# Side-chain swaps in a minibinder against a YCII-related protein

The target was a YCII-related domain-containing protein from Micromonospora.

Target sequence: MFSAAAEAHGQGCATGVGLARGEHAPHRVGPRPPAGADRCHLVSMSDRANAEVTVKYMVMTYGSPSAWEALAGTGPNAMSPAEIAAHFEAMQALQKELAATGELVTAFGLSEPASAQTIDNHGGTPVVSDGPYAETKEFLAGFGIIDVATHERAVELAARFAGVVSTRVELRPVHG

Starting binder sequence: SKMEKFKKDLKEALKISLDNLLKDLEEQGGEMTRQDVKNRLRSIASGAGVIFDRYKKDDPDLFD

Predicted structure:
Amino acid sequence: MFSAAAEAHGQGCATGVGLARGEHAPHRVGPRPPAGADRCHLVSMSDRANAEVTVKYMVMTYGSPSAWEALAGTGPNAMSPAEIAAHFEAMQALQKELAATGELVTAFGLSEPASAQTIDNHGGTPVVSDGPYAETKEFLAGFGIIDVATHERAVELAARFAGVVSTRVELRPVHG
Amino acid sequence: SKMEKFKKDLKEALKISLDNLLKDLEEQGGEMTRQDVKNRLRSIASGAGVIFDRYKKDDPDLFD
């Protein structure tokens, strides 16, 4: 699914959130003109830092039971070692491309669903059960945060992630 | 044995990934940044982790 996290440039200084856009979001225009340029070309530093209004989206990949079996090396579609290597290489290549455009905030792959625990605290006494939340048979396999100018771009990138992982992807705007 | 299968699978995946990285370094060396190489190495480790996880769970014959 998603590989180990690739750190995007401009990680946020909002510690504890980890996925927030950094205050030094990259400027993607070309090299700044020499200092001798006329002042009328001056775009304020705050305008450049915030010139592109962007929206963060969470991209979530889900693994079907057969996809998890394939990754685990079981079932008729078990991934070979070569297929595993190719899968992670393709994911890293996509993440590198998006980091270079400033559109990748972060991404993480999650461990297998059997390693999960579900915690419920409706009566003030926590109840812990082994396994993931079980309303569906498709379990979250990884996620990323992308930072893009338009919803259409977010859908395009989500589709590329879906193509790499060969599975369903959910796209949801992040508050803020 | 499970140990021999683990070694074989790990060698196969790591060789493919390493050969690709070394090829890229030879062909694109000056264009790959320090961070590019670091991210590639992390990706290789993730693939190895998937292979390891196939043999890790509750198998006392393989790892204590």

All structures and binding outcomes here were predicted by computation, and none was measured in an experiment.

## 1. Asn39Trp/Ile51Ala

Swapping Asn39Trp/Ile51Ala into the starting binder made the modelled interaction much weaker. On the binder's second helix, Asn39 had grazed target Glu7 and Gln92, while Ile51 had rested against target Pro81. The variant could not be placed reliably, perhaps because of added bulk at 39 or lost packing at 51. The starting design remained the current lead.

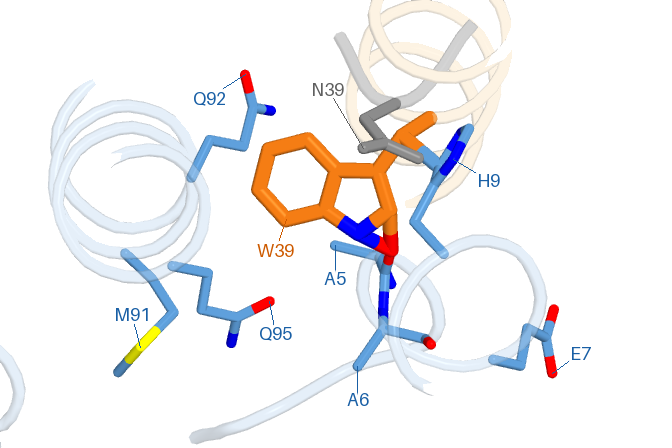
Asn39Trp, with the old side chain gray, the new one orange, and target residues including Glu7 and Gln92 blue. Here and below, any dashes link polar atoms that lie close in one sampled model; a bond that most other predictions lack is treated as absent in the text.

## 2. Glu12Trp/Gly47Tyr

Glu12Trp/Gly47Tyr was predicted to diminish binding sharply. Glu12, on the binder's first helix, had leaned on target Pro81, and binder Gly47 had lightly touched target Ile84 and Phe88. No dependable complex emerged, so one or both rings may have been too large.

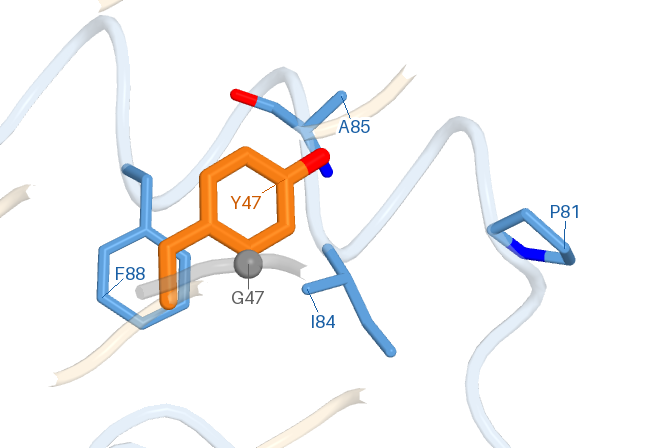
Gly47Tyr with target Pro81, Ile84, Ala85 and Phe88.

## 3. Arg42Leu/Arg54Gly

The modelled interaction got weaker with Arg42Leu/Arg54Gly. Binder Arg42 had only brushed target Ala5 and Glu7. Binder Arg54, however, had hydrogen-bonded to the backbone of target Ala70, Leu71 and Met79 and lain against Ala72 and Gly73. Its loss seemed the likelier cause, but the swaps came together and the variant's placement was uncertain.

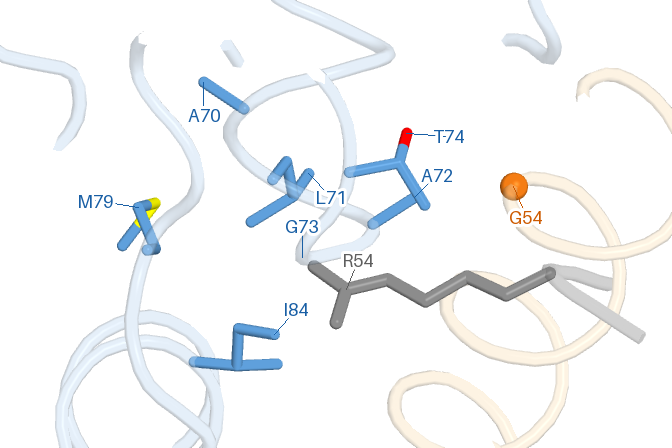
Arg54Gly with target residues including Ala70, Leu71 and Met79.

## 4. Arg54Gln

On its own, Arg54Gln was expected to hurt binding badly, and it left no convincing bound arrangement. Arginine's long side chain ends in a guanidinium group that can donate hydrogen bonds to several backbone carbonyls at once. The shorter, neutral glutamine probably could not reproduce that network.

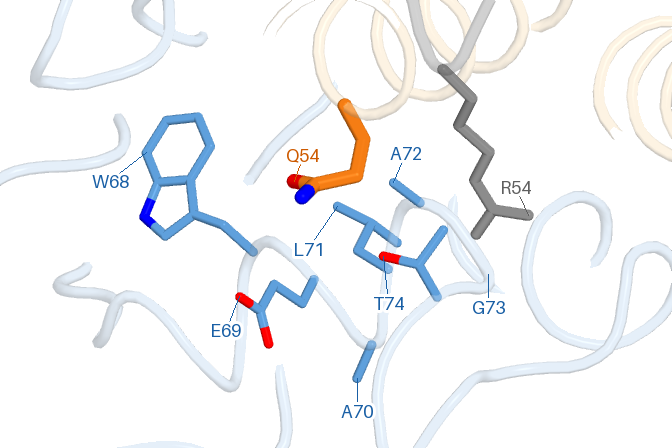
Arg54Gln with the target stretch from Trp68 to Thr74.

## 5. Arg42Lys

Arg42Lys was predicted to boost binding and became the current lead. The binder's arginine had skimmed target Ala5 and Glu7, and the lysine made similarly faint contact with Ala4 and Glu7. A positive charge stayed near the target glutamate, but these contacts did not explain the gain.

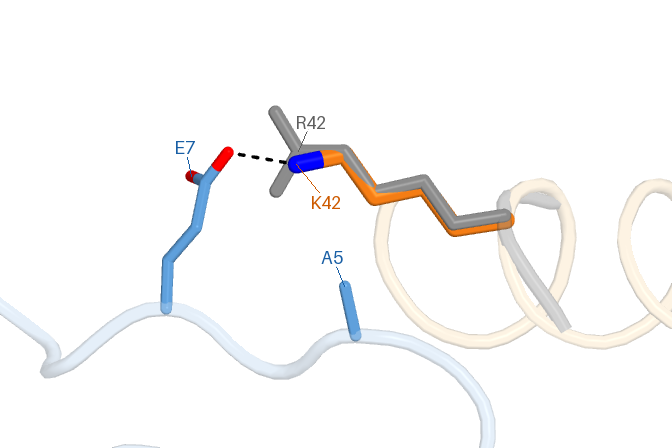
Arg42Lys with target Ala5 and Glu7.

## 6. Asp9Leu/Val50Ile

With Asp9Leu/Val50Ile, the modelled interaction became far weaker. Binder Asp9 had sat against target Pro81, and binder Val50 had nestled among target Leu71, Ile84 and Phe88. No trustworthy pose was found. That hydrophobic patch may have lacked room for isoleucine's extra carbon, though the swap at 9 could equally have been responsible.

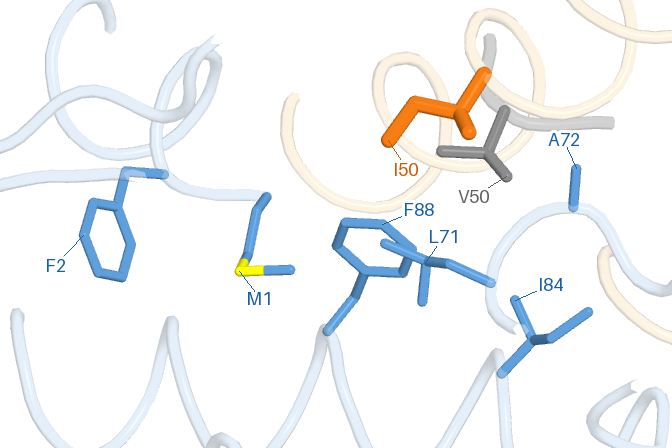
Val50Ile with target residues including Leu71, Ile84 and Phe88.

## 7. Gln35Glu/Arg54Ile

Predicted binding fell steeply with Gln35Glu/Arg54Ile, and the binder had no well-defined position. Binder Gln35 had made no lasting contact with the target. At 54, isoleucine's side chain could supply none of arginine's hydrogen bonds to the target backbone, a plausible source of the loss.

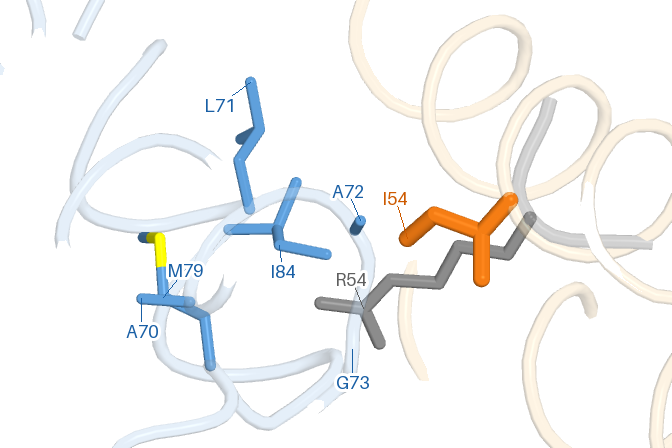
Arg54Ile laid onto the earlier design's pose, with target residues including Ala70, Leu71 and Met79.

## 8. Arg40Asn/Lys42His

Arg40Asn/Lys42His was expected to hurt binding severely. Binder Arg40 and Lys42 had made only glancing contact with target Gln92 and with Ala4 and Glu7, respectively. The pair reduced the second helix's positive charge, but such light contacts did not account for the loss of a credible complex.

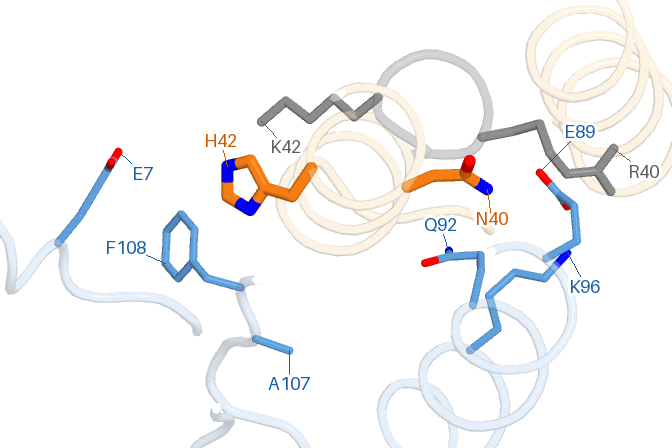
Arg40Asn/Lys42His with target residues including Glu7, Glu89 and Gln92.

## 9. Glu12Gln/Ala13Lys

Glu12Gln/Ala13Lys greatly weakened the modelled interaction. Both original binder residues had pressed against target Pro81, and the variant could not be positioned with confidence. A charged lysine may have suited that nonpolar ring poorly, although its effect was not separated from the loss of glutamate.

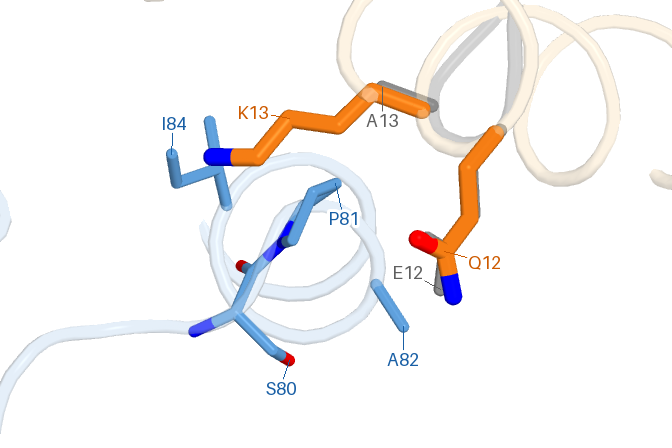
Glu12Gln/Ala13Lys laid onto the earlier design's pose, with target Ser80, Pro81, Ala82 and Ile84.

## 10. Gln35Glu

Gln35Glu alone left predicted binding essentially unchanged and was not kept. The binder settled differently, but neither side chain engaged the target consistently. This pointed to Arg54Ile as the damaging swap in variant 7.

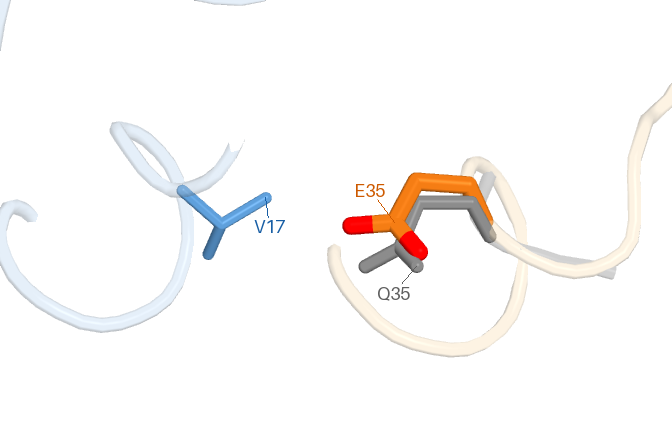
Gln35Glu with target Val17, the old binder laid onto the new pose.

## 11. Ser17Leu/Ile51Val

Ser17Leu/Ile51Val was predicted to diminish binding. Binder Ser17 had just reached target Ala85, whereas leucine lay against Ala85 and Glu89. In the current lead, Ile51 had grazed target Pro81 and Ile84, and valine kept only the touch on Ile84. Binder Asp36 also lost its packing against target Lys96. The new leucine contacts apparently did not make up for these losses.

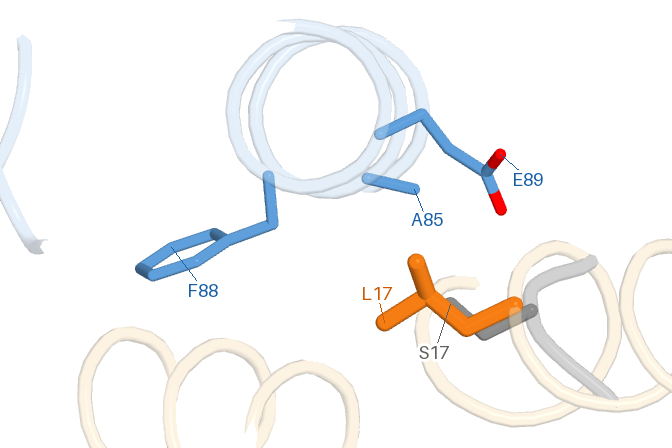
Ser17Leu with target Ala85, Phe88 and Glu89, the old binder laid onto the new pose.

## 12. Arg54Val/Lys57His

A much weaker modelled interaction followed Arg54Val/Lys57His, with no reliable placement. Binder Lys57 had only skirted target Glu112. Valine at 54 could not replace arginine's hydrogen bonds, which fitted the losses seen with glycine, glutamine and isoleucine there.

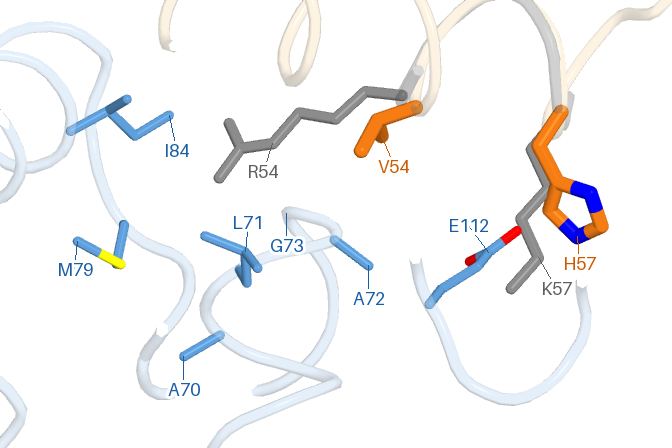
Arg54Val/Lys57His laid onto the earlier design's pose, with target residues including Leu71, Met79 and Glu112.

## 13. Ala13Phe/Gly47Ala

Ala13Phe/Gly47Ala made the modelled interaction stronger, and both swaps joined Lys42 in the current lead. Where binder Ala13 had met target Pro81, phenylalanine lay across Ile84 and Ala85. Binder Ala47 turned glycine's faint approach to target Phe88 into packing.

Binder Ser43 lost its hydrogen bond to the target Phe88 backbone, and binder Val50 lost its packing with target Ile84. Better coverage of the target helix's nonpolar face probably outweighed these costs, though neither swap was tested alone.

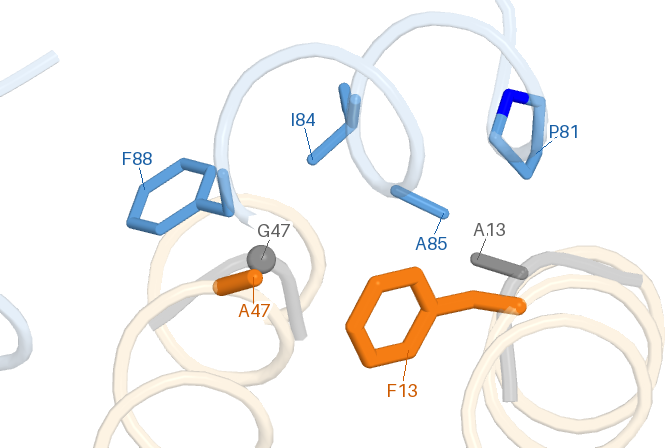
Ala13Phe/Gly47Ala with target Pro81, Ile84, Ala85 and Phe88.

## 14. Met3Lys/Gly49Lys

Met3Lys/Gly49Lys was expected to help binding and was carried into the current lead. Neither binder position held a persistent target contact before or after, but binder Val50 regained its packing with target Ile84. The benefit may have been indirect: lysine favors a helix more than glycine does, for example. The contacts did not establish a cause.

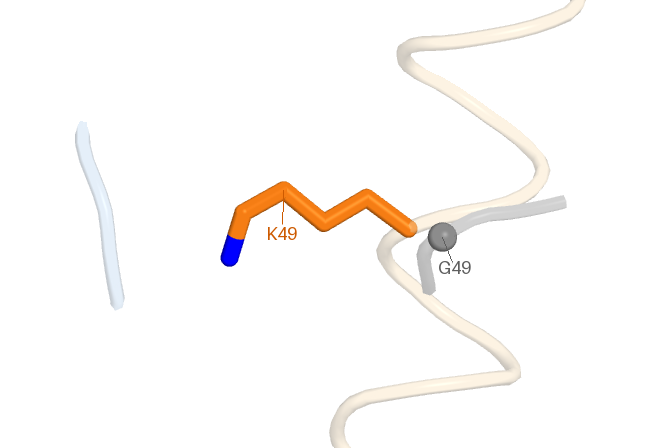
Gly49Lys, with no target residue near enough to draw.

## 15. Leu22Ile

Predicted binding held about level with Leu22Ile, which was not adopted. The binder moved on the target, yet neither isomer at this first-helix position made regular contact with it.

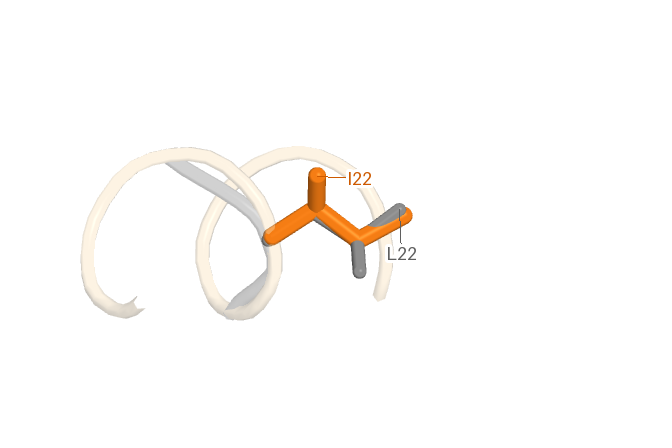
Leu22Ile, with the old binder laid onto the new pose and no target residue in drawing range.

## 16. Asp19Gly

Asp19Gly made no appreciable difference to the modelled interaction, so the current lead stood. Binder position 19 lacked a stable target partner as either residue, which probably made its charge dispensable.

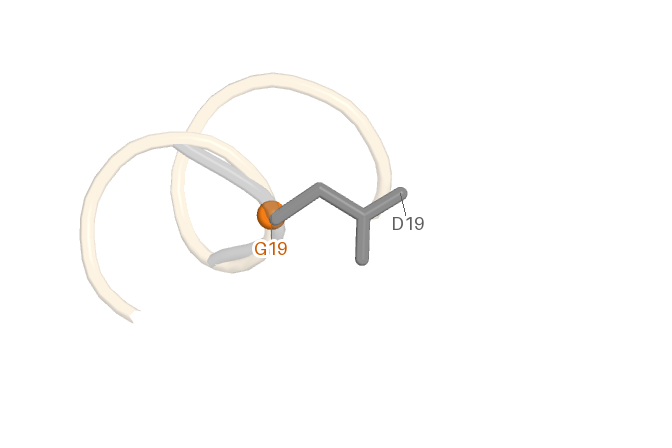
Asp19Gly, with the old binder laid onto the new pose and no target residue close enough to show.

## 17. Leu22Ile/Gln35Glu

Together, Leu22Ile/Gln35Glu were expected neither to help nor to hurt, and were left out. As in the single swaps, neither binder position formed a sustained contact with the target.

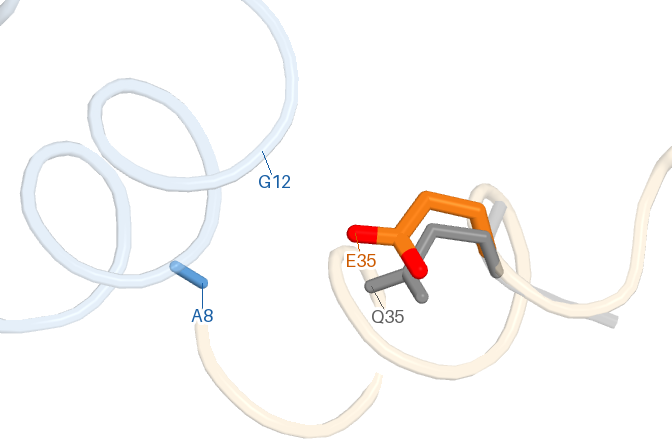
Gln35Glu with target Ala8 and Gly12, the old binder laid onto the new pose.

## 18. Ile51His

Ile51His was predicted to diminish binding greatly. Binder Ile51 had only brushed target Ile84, while histidine settled against target Ala72 in an altered pose. Binder Ser43 lost its packing with target Gln92, as did binder Val50 with target Ile84 and Phe88. The polar ring seemed to displace the second helix from the hydrophobic patch.

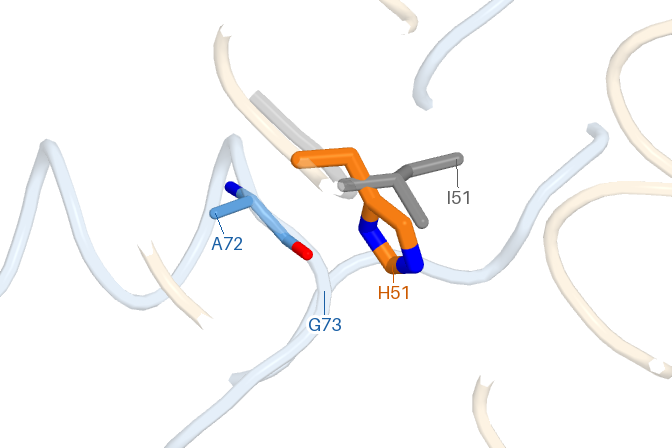
Ile51His with target Ala72 and Gly73, the old binder laid onto the new pose.

## 19. Glu12Arg/Lys57Leu

The modelled interaction got far weaker with Glu12Arg/Lys57Leu, leaving no clear binding mode. Binder Glu12 had rested on target Pro81, whereas Lys57 had no consistent target partner in the current lead. Position 12 was thus the likelier cause, but it was never changed alone.

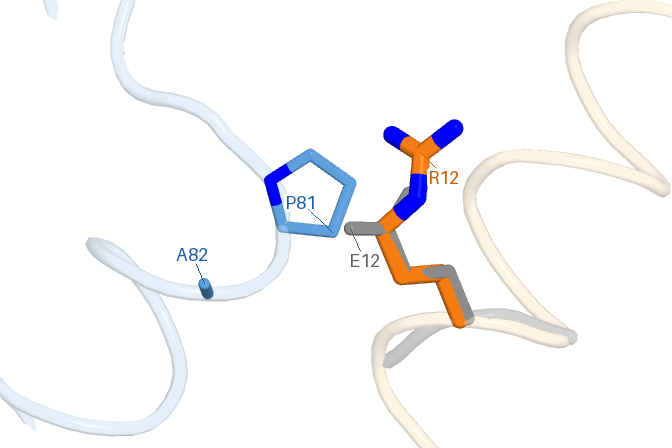
Glu12Arg laid onto the earlier design's pose, with target Pro81 and Ala82.

## The resulting design and what the target wants

Variant 14 was the best overall. It carried Met3Lys/Ala13Phe/Arg42Lys/Gly47Ala/Gly49Lys, had a confidently modelled interface, and was predicted to bind far better than the starting design.

Final binder sequence: SKKEKFKKDLKEFLKISLDNLLKDLEEQGGEMTRQDVKNRLKSIASAAKVIFDRYKKDDPDLFD

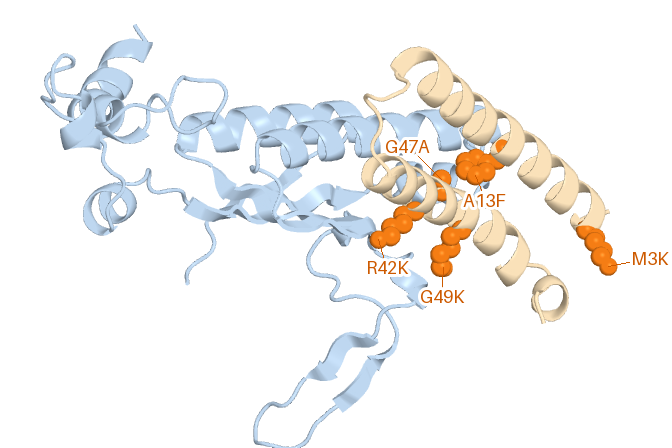
The final complex, with the target pale blue, the binder pale orange, and side chains that differ from the start as orange spheres.

The predictions favored arginine at binder position 54, bonding to the backbone of target Ala70, Leu71 and Met79. They also favored nonpolar binder side chains of fitting size: Phe13 over target Ile84 and Ala85, a small Ala47 against Phe88, and Val50 among Leu71, Ile84 and Phe88, with binder Ile51 retained alongside.

Around this core, binder Asp9, Glu12 and Ile16 covered target Pro81 and Ala82, and binder Ser43 and Ser46 met target Gln92 and Phe88. Binder Asn20 hydrogen-bonded to target Glu89, and binder Asp36 formed a salt bridge with target Lys96. Lysine was favored at binder position 42, and jointly at 3 and 49, for unclear reasons.

The predictions argued most directly against replacing binder Arg54 or putting histidine at 51. Paired swaps also counselled caution with changing binder Asp9, Glu12, Arg40 or Val50, shrinking Ile51, placing lysine at 13, or adding large rings at 39 or 47.